# A minibinder against a helical surface of a LAGLIDADG protein

The surface covered by this binder was mostly helical, with exposed leucines and a valine among polar residues, several basic side chains and a pair of glutamates. It belongs to the target, a homing endonuclease LAGLIDADG domain-containing protein from the Patescibacteria group.

Target sequence, possibly one domain of the protein: MVSADYIVGLTDGEGCFYVNLRPDATPRSKQSAVETHFYLKLRDDHLDLLKEVKEAFGCGAIYYQKERRQNHSPCYRFGINSQKDVQEVLIPFFEEHPLRGPKQVSFLLFKQIAKMVFTKEHLTSEGLEKIRRLKLTMNHRARPVREIRSPGGNVTKP

Starting binder, 65 residues: QPLTFDQLEDLFIELYLEFMDLAAKSAGNGEAKEAAEQMAIDLMLAFAAFYQRNKKEYKEEYKKQ

Predicted complex (target, then binder):
């Protein structure tokens, strides 16, 4: 049976608190300009473990990703992606069960961004710029490729 | 007037950003830059510890929103 402390340890090692910022000018996309996600990606021999993690959270989804590159095993990814589940399940879980490694700071910054999305602060220029500043500090040792055009390398650490 | 936990959290985040901005402005002085970054990290961890000691009250404020 997977305990809360087990999930904390797994997240310290394998977890990712991910914020995606979309450049967006359409009215529909403005409400989705900031996405908040939590991921655990493990090799395919860990599917039963991810099912236990999903049961423990009571939400989220598990995705299969087949790798075709040499020396790469297929993976499963557990994700909590909806704003509702992030706000009502994910954030309270790690507030009650704090991370013990460097990702604790990542979580706190992620929580602040998620709060700003919940309160609609991201719909103002000022709020969106604050979120951009916070996100940039979350990955101070790495640069995300998908969020910065033509950076000098891939980001592999969240 | 006592601050709510939300207001206190917002103050900690603003201070975090101020120290990170100070770090960015300290280009050319690596010790000052690292000290400002470490202060920002320590501030966030101190607030997390404060939250843990008071989380029952904080969760009740959140429900009232």
């Amino acid at each position: 049976m997977v305990s809360a402390d087990y999930i904390v340890g797994l997240t310290d090692g394998e977890g990712c608190f991910y914020v995606n910022l979309r450049p967006d000018a359409t009215p529909r996309s403005k409400q989705s300009a900031v996405e908040t996600h939590f991921y655990l990606k493990l090799r395919d021999d860990h599917l039963d473990l991810l099912k236990e993690v999903k049961e423990a959270f009571g939400c989220g989804a598990i995705y299969y990703q087949k790798e075709r590159r040499q020396n790469h095993s297929p993976c499963y990814r557990f994700g909590i992606n909806s704003q509702k589940d992030v706000q009502e399940v994910l954030i309270p879980f790690f507030e009650e069960h704090p991370l013990r490694g460097p990702k604790q700071v990542s979580f706190l910054l992620f929580k602040q961004i998620a709060k700003m999305v919940f309160t609609k602060e991201h719909l103002t220029s000022e709020g969106l710029e604050k979120i951009r500043r916070l996100k940039l500090t979350m990955n101070h040792r790495a640069r995300p490729v998908r969020e910065i055009r033509s950076p000098g390398g891939n980001v592999t650490k969240p | 007037q006592p601050l709510t936990f939300d207001q206190l959290e917002d103050l900690f985040i603003e201070l975090y950003l101020e120290f990170m901005d100070l770090a960015a402005k300290s280009a050319g002085n690596g010790e000052a830059k690292e000290a400002a970054e470490q202060m920002a990290i320590d501030l966030m961890l101190a607030f997390a510890a404060f939250y843990q000691r008071n989380k029952k009250e904080y969760k009740e404020e959140y429900k009232k929103q």

The binder met the target with two helices. All structures here were predicted, and every judgement of binding was computed from their interfaces rather than measured. Each mutant was made from the running best, initially the starting binder, and all substitutions were in the binder.

## 1. Lys55Arg

Lys55, on the binder's second helix, formed a salt bridge with target Glu96. With Lys55Arg, the predicted association seemed to hold, and the running best stayed unchanged. Arginine only grazed target Glu95, and binder Tyr51 lost its hydrogen bond to that residue, suggesting that neither this bond nor the bridge was essential.

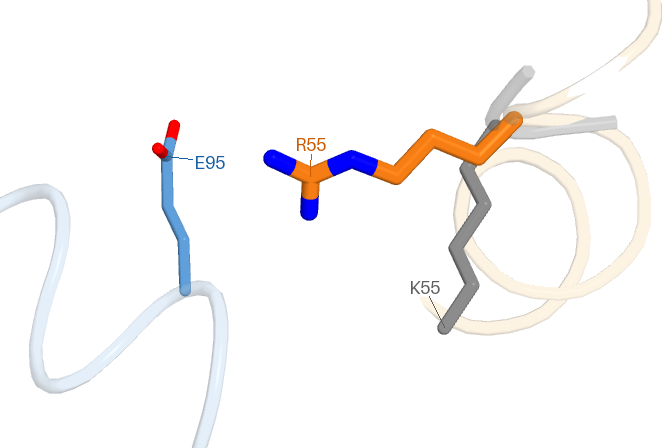
Lys55Arg near target Glu95, with the old binder laid onto the new pose, the old side chain gray, the new one orange and target residues blue. The close-ups each come from a single predicted structure, whose polar contacts are dashed; the discussion ignores those that don't recur across predictions.

## 2. Ile13Gln + Met20Asn

On the first helix, Ile13 rested against target Gln112 and Met20 against target Thr137. By the model's reckoning, this variant was a far weaker binder than the running best. It could not be placed reliably on the target. Trading two hydrophobic side chains for amides probably weakened packing, though neither substitution could be blamed alone.

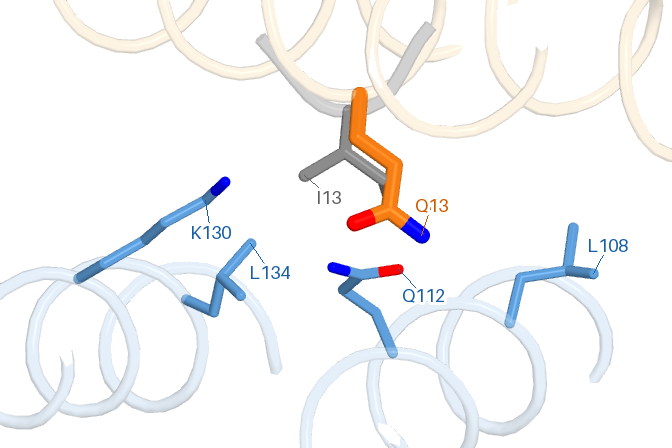
Ile13Gln, laid onto the earlier pose, among target Leu108, Gln112, Lys130 and Leu134.

## 3. Ile13Met

This substitution put a flexible hydrophobic chain where isoleucine had touched target Gln112. The Ile13Met variant showed essentially unchanged predicted binding and was not kept. Methionine touched both Gln112 and Leu134 of the target, while binder Met44 gained contact with target Leu109 and binder Tyr51 lost its hydrogen bond. The added packing apparently brought no net benefit.

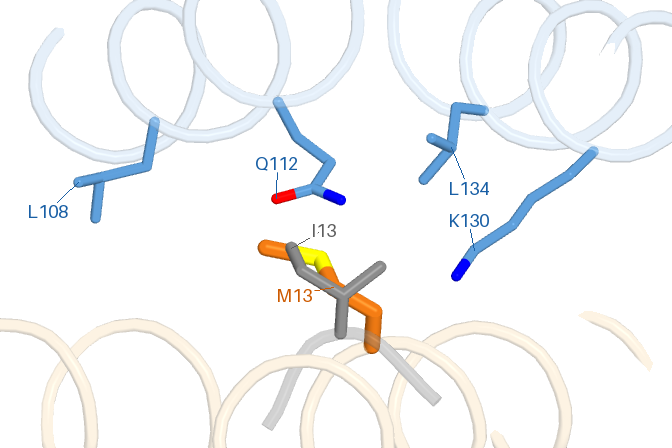
Ile13Met among target Leu108, Gln112, Lys130 and Leu134.

## 4. Ile13Asn + Lys55Arg

Ile13 lay against target Gln112, and Lys55 paired with target Glu96. Modelled binding strength for this variant seemed lower than for the running best, and its placement was uncertain. Since Lys55Arg alone had been neutral, asparagine was the likelier cause, perhaps because its short amide offered little nonpolar surface.

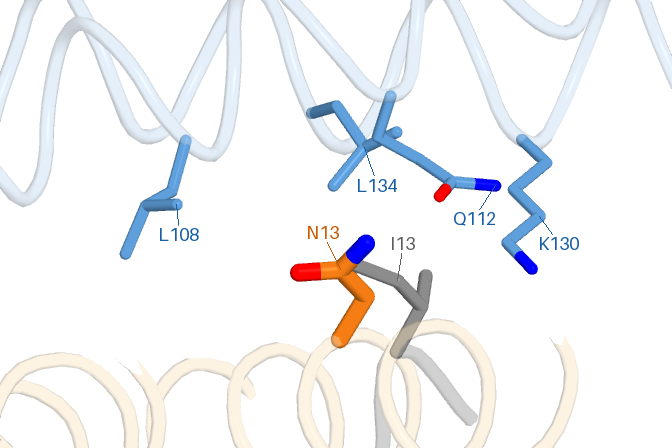
Ile13Asn with target Leu108, Gln112, Lys130 and Leu134.

## 5. Leu17Asp

Leu17, on the first helix, nestled among target Lys130, Arg133 and Leu134. With Leu17Asp, the predicted association seemed to deteriorate sharply, and no dependable bound arrangement emerged. Although two of those neighbours were positive, the site probably needed a hydrophobic group against their aliphatic stems, where burying a carboxylate would be costly.

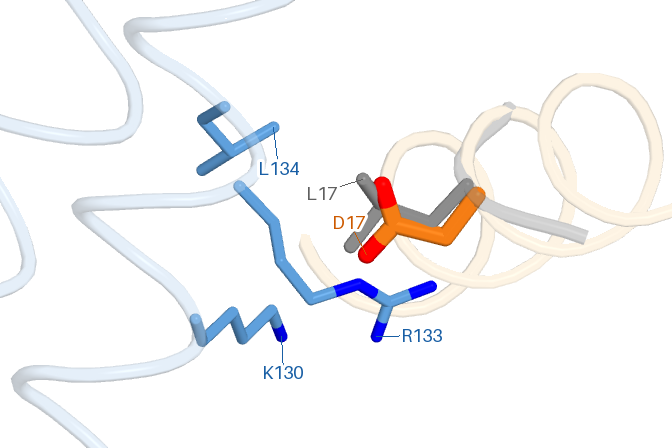
Leu17Asp, laid onto the earlier pose, beside target Lys130, Arg133 and Leu134.

## 6. Leu17Trp + Tyr51Glu

Leu17 occupied that same niche, while Tyr51 on the second helix leaned on target Glu95 and hydrogen-bonded to it. The model judged this variant a much weaker binder than the running best. Its contacts could not be read with confidence. Tryptophan may have been too bulky, or glutamate may have repelled target Glu95, but the effects were not separated.

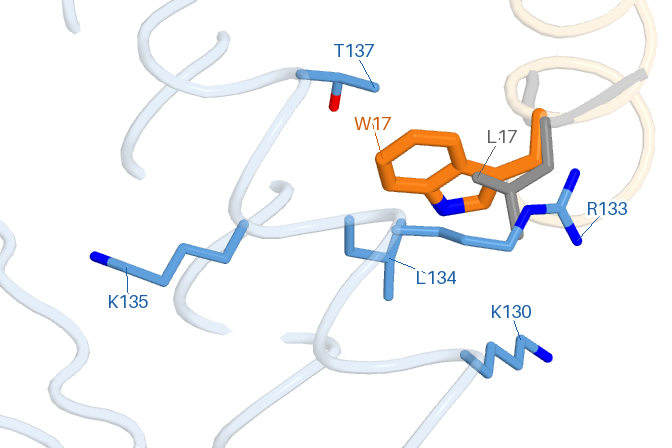
Leu17Trp, laid onto the earlier pose, with target Lys130, Arg133, Leu134, Lys135 and Thr137.

## 7. Glu9Trp

Glu9, on the first helix, formed salt bridges with target Lys111 and Lys115. The Glu9Trp variant showed poorer predicted binding. Tryptophan settled against target Leu108 and the binder shifted, parting its Asp6 from target Lys115 and its Leu45 from target Gln104. Its Tyr51 hydrogen bond also disappeared. The glutamate's charge pairing had probably helped hold the binder in register.

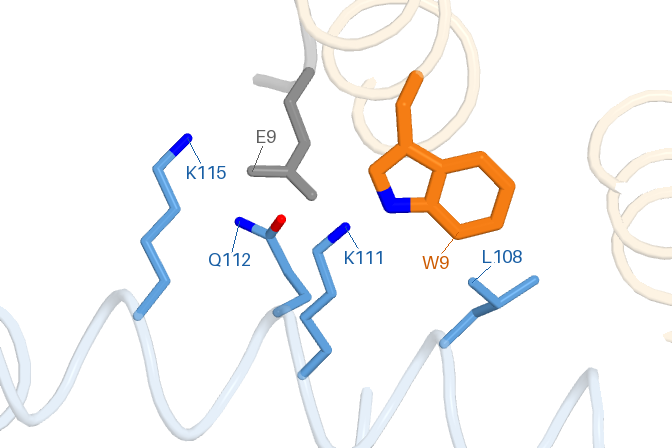
Glu9Trp among target Leu108, Lys111, Gln112 and Lys115.

## 8. Ala32Leu + Tyr58Phe

Neither Ala32 nor Tyr58, both on the second helix, touched the target consistently. Computed binding strength for this variant seemed higher than for the running best, and both substitutions were carried forward. The new residues made no lasting target contact either. Elsewhere, binder Met44 reached target Leu109 and binder Tyr51 lost its hydrogen bond, but both changes had also accompanied the neutral Ile13Met. The contacts did not explain the gain, and neither substitution could be credited alone.

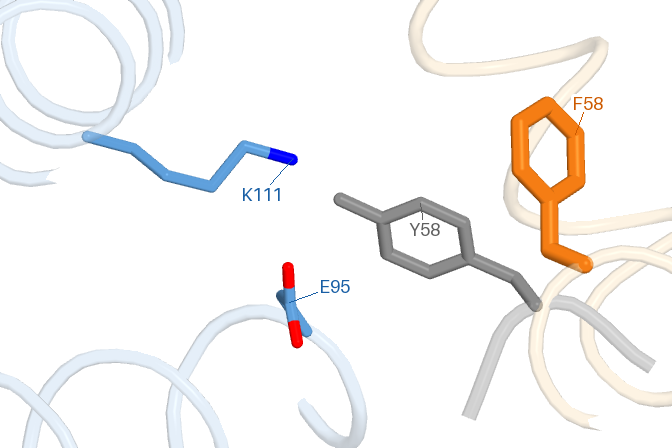
Tyr58Phe with target Glu95 and Lys111.

## 9. Ile13Thr

Ile13, lying against target Gln112, gave way to a smaller branched residue bearing a hydroxyl. With Ile13Thr, the predicted association seemed to improve, and this mutant became the running best. Threonine hydrogen-bonded to target Gln112 while touching both it and target Leu134. Binder Glu9 also met Gln112, whereas binder Met44 left target Leu109. Threonine plausibly combined packing with a well-placed polar group, which isoleucine and methionine lacked and the amides may have presented in an unsuitable geometry.

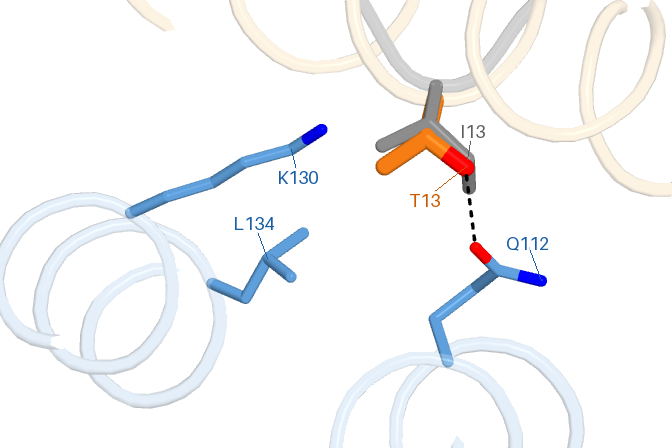
Ile13Thr beside target Gln112, Lys130 and Leu134.

## 10. Tyr62Lys

Tyr62, near the end of the second helix, only brushed target Phe118. By the model's reckoning, the Tyr62Lys variant was a stronger binder than the running best, which it replaced. Lysine formed a salt bridge with target Glu95, suggesting that a positive charge near this acidic patch was worth more than a marginal aromatic contact.

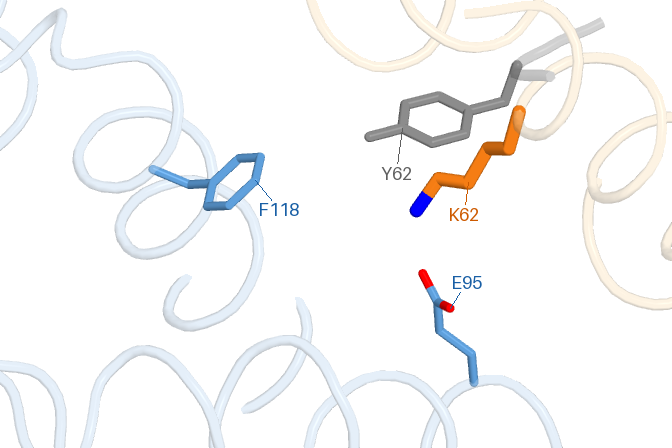
Tyr62Lys with target Glu95 and Phe118.

## 11. Lys59Arg

Lys59, a helical turn away, was salt-bridged to target Glu96. The Lys59Arg variant showed about the same predicted binding, so lysine stayed. Arginine made the same bridge, and either positive side chain apparently served.

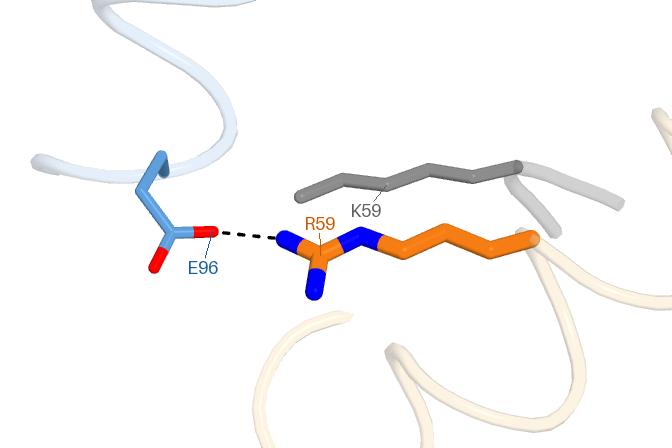
Lys59Arg beside target Glu96.

## 12. Leu17Lys + Asp21Glu

Leu17 sat against target Lys130, Arg133 and Leu134, and Asp21, a turn along, paired with that arginine. Predicted binding strength for this variant seemed far lower than for the running best. The model found no convincing way to seat it. Lysine among basic neighbours was a plausible cause, consistent with the earlier losses when Leu17 was replaced, but Asp21Glu may have contributed.

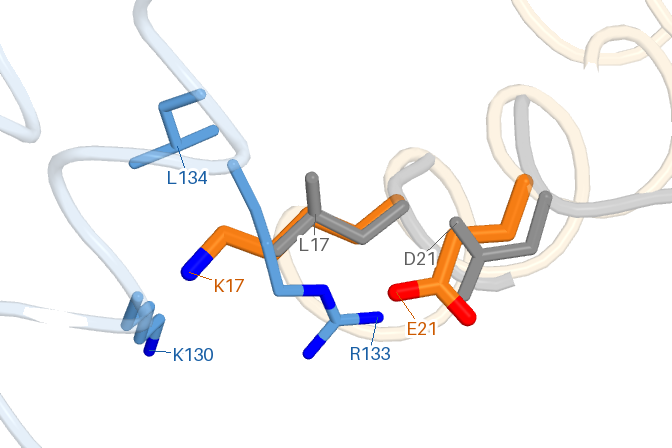
Leu17Lys + Asp21Glu, laid onto the earlier pose, with target Lys130, Arg133 and Leu134.

## 13. Glu14Asp

Glu14, on the first helix, formed a salt bridge with target Lys130. With Glu14Asp, the modelled association seemed to improve, and the substitution joined the running best. Aspartate kept the bridge, and binder Lys55 drew against target Glu96. A shorter side chain may have given up less freedom on pairing, though the contacts left the reason open.

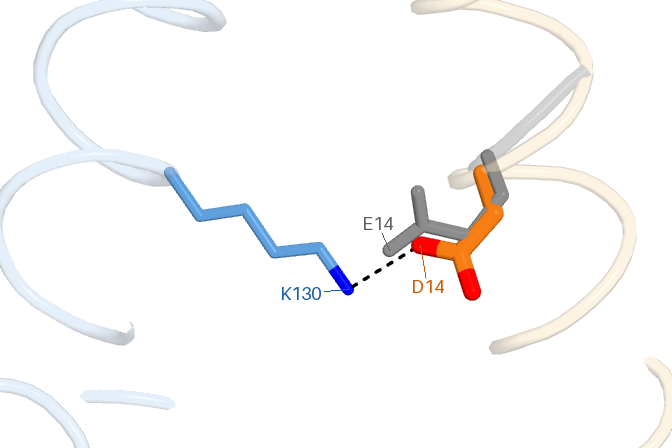
Glu14Asp beside target Lys130.

## 14. Asp6Glu

Asp6, early in the first helix, paired with target Lys115. The model rated the Asp6Glu variant about as good a binder as the running best, which was retained. The bridge persisted, although binder Lys55 lost its snug contact with target Glu96. Side-chain length appeared to matter little for this acid.

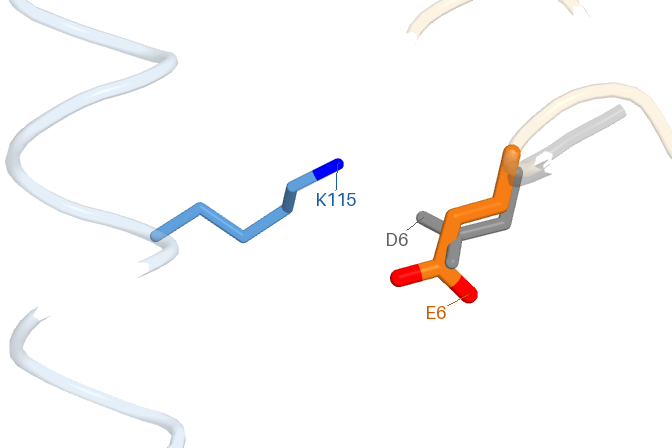
Asp6Glu beside target Lys115.

## 15. Met20Phe + Lys55Arg

Met20 touched target Thr137, while Lys55 by now lay along target Glu96, forming a salt bridge and a hydrogen bond to its backbone. This variant showed much poorer predicted binding. Phenylalanine still met Thr137, but arginine scarcely reached Glu96. The rigid ring may have fitted badly. However, Lys55Arg had been neutral only when lysine was less engaged, so either substitution could have been responsible.

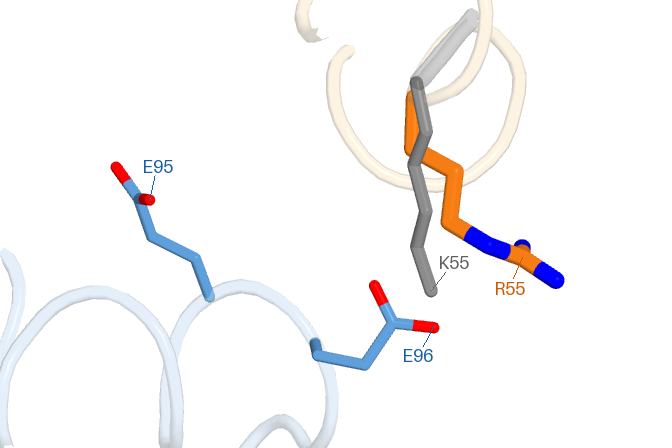
Lys55Arg with target Glu95 and Glu96.

## 16. Leu45Thr + Tyr51Gln

On the second helix, Leu45 covered target Gln104 and Val105, and Tyr51 rested on target Glu95. Computed binding strength for this variant seemed lower than for the running best. Threonine only skimmed target Val105 and Leu108, while glutamine hydrogen-bonded to target Lys111. Binder Glu9 lost its bridge to that lysine, and binder Gln52 lost its hold on target Pro98 and the Glu95 backbone. Together, the smaller, more polar residues probably loosened the second helix's fit.

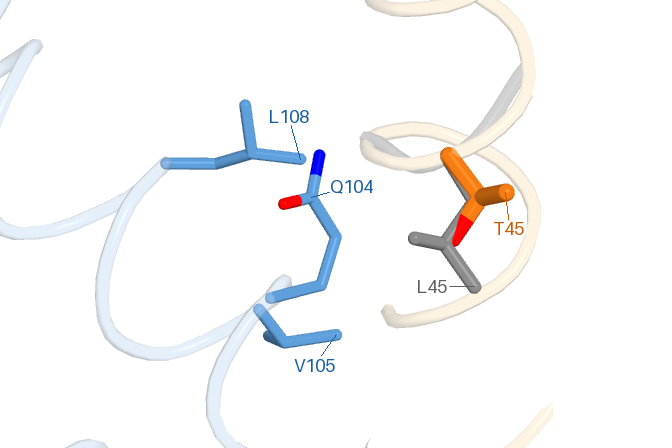
Leu45Thr among target Gln104, Val105 and Leu108.

## 17. Lys56Glu

Lys56, on the second helix, had no regular partner on the target. With Lys56Glu, the predicted association seemed to hold, and the substitution was not adopted. Glutamate found no partner either, which probably explained the tolerance of a reversed charge. Packing of binder Ile41 against target Arg141, and of binder Lys55 against target Glu96, was lost without evident cost.

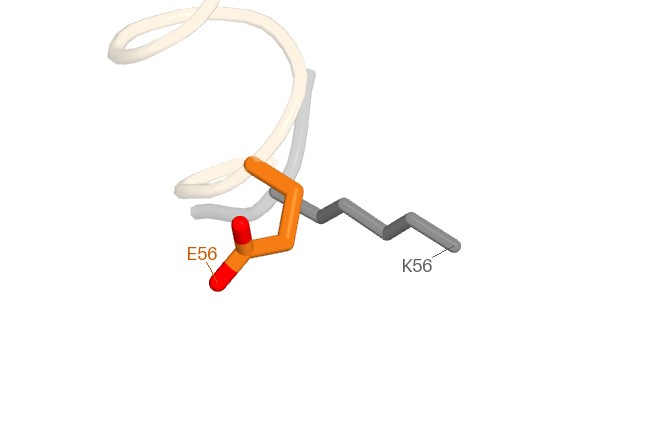
Lys56Glu, with no target residue close enough to be drawn.

## The best design and what the target favored

The best design overall was mutant 13, carrying Ile13Thr + Glu14Asp + Ala32Leu + Tyr58Phe + Tyr62Lys. It was predicted to bind far better than the starting binder, with a confidently modelled interface.

Final sequence: QPLTFDQLEDLFTDLYLEFMDLAAKSAGNGELKEAAEQMAIDLMLAFAAFYQRNKKEFKEEKKKQ

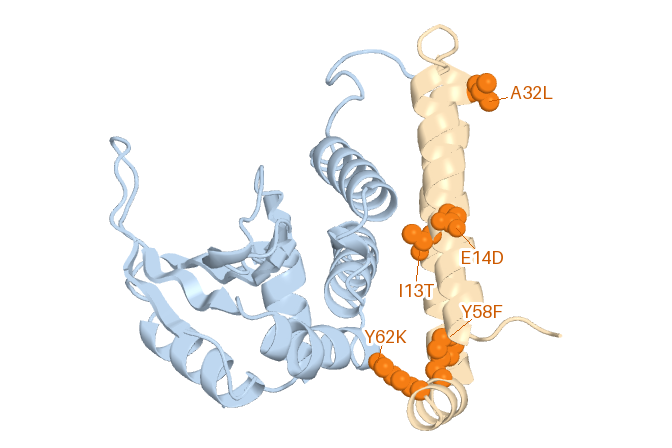
The final complex, with the target pale blue, the binder pale orange and the side chains that differ from the start shown as orange spheres.

On the first helix, the predictions favored acids around a hydrophobic centre. Binder Asp6, Glu9 and Asp10 faced the target's Lys111 and Lys115 patch, while Asp14 and Asp21 paired with target Lys130 and Arg133. Between them, position 13 did best as threonine, which could both pack and hydrogen-bond. Binder Tyr16, Leu17 and Met20 covered the surface around target Leu134 and Thr137, although Tyr16 was never varied.

On the second helix, the favored design set nonpolar Met44, Leu45 and Ala48 over target Val105 and Leu108, Tyr51 and Gln52 against target Glu95, and Lys55 and Lys59 beside target Glu96. Lysine at position 62 also helped, though its salt bridge was not evident in the final model. Leu32 and Phe58 were favored as a pair, for reasons the contacts did not reveal.

The predictions argued against aspartate at binder position 17, tryptophan in place of Glu9 and probably asparagine at 13, as well as making positions 45 and 51 smaller and more polar together. Every mutant that replaced Leu17 or Met20 was predicted to bind far more weakly. Most of those carried a second substitution, but the safest reading was to keep medium-sized hydrophobic side chains at both positions.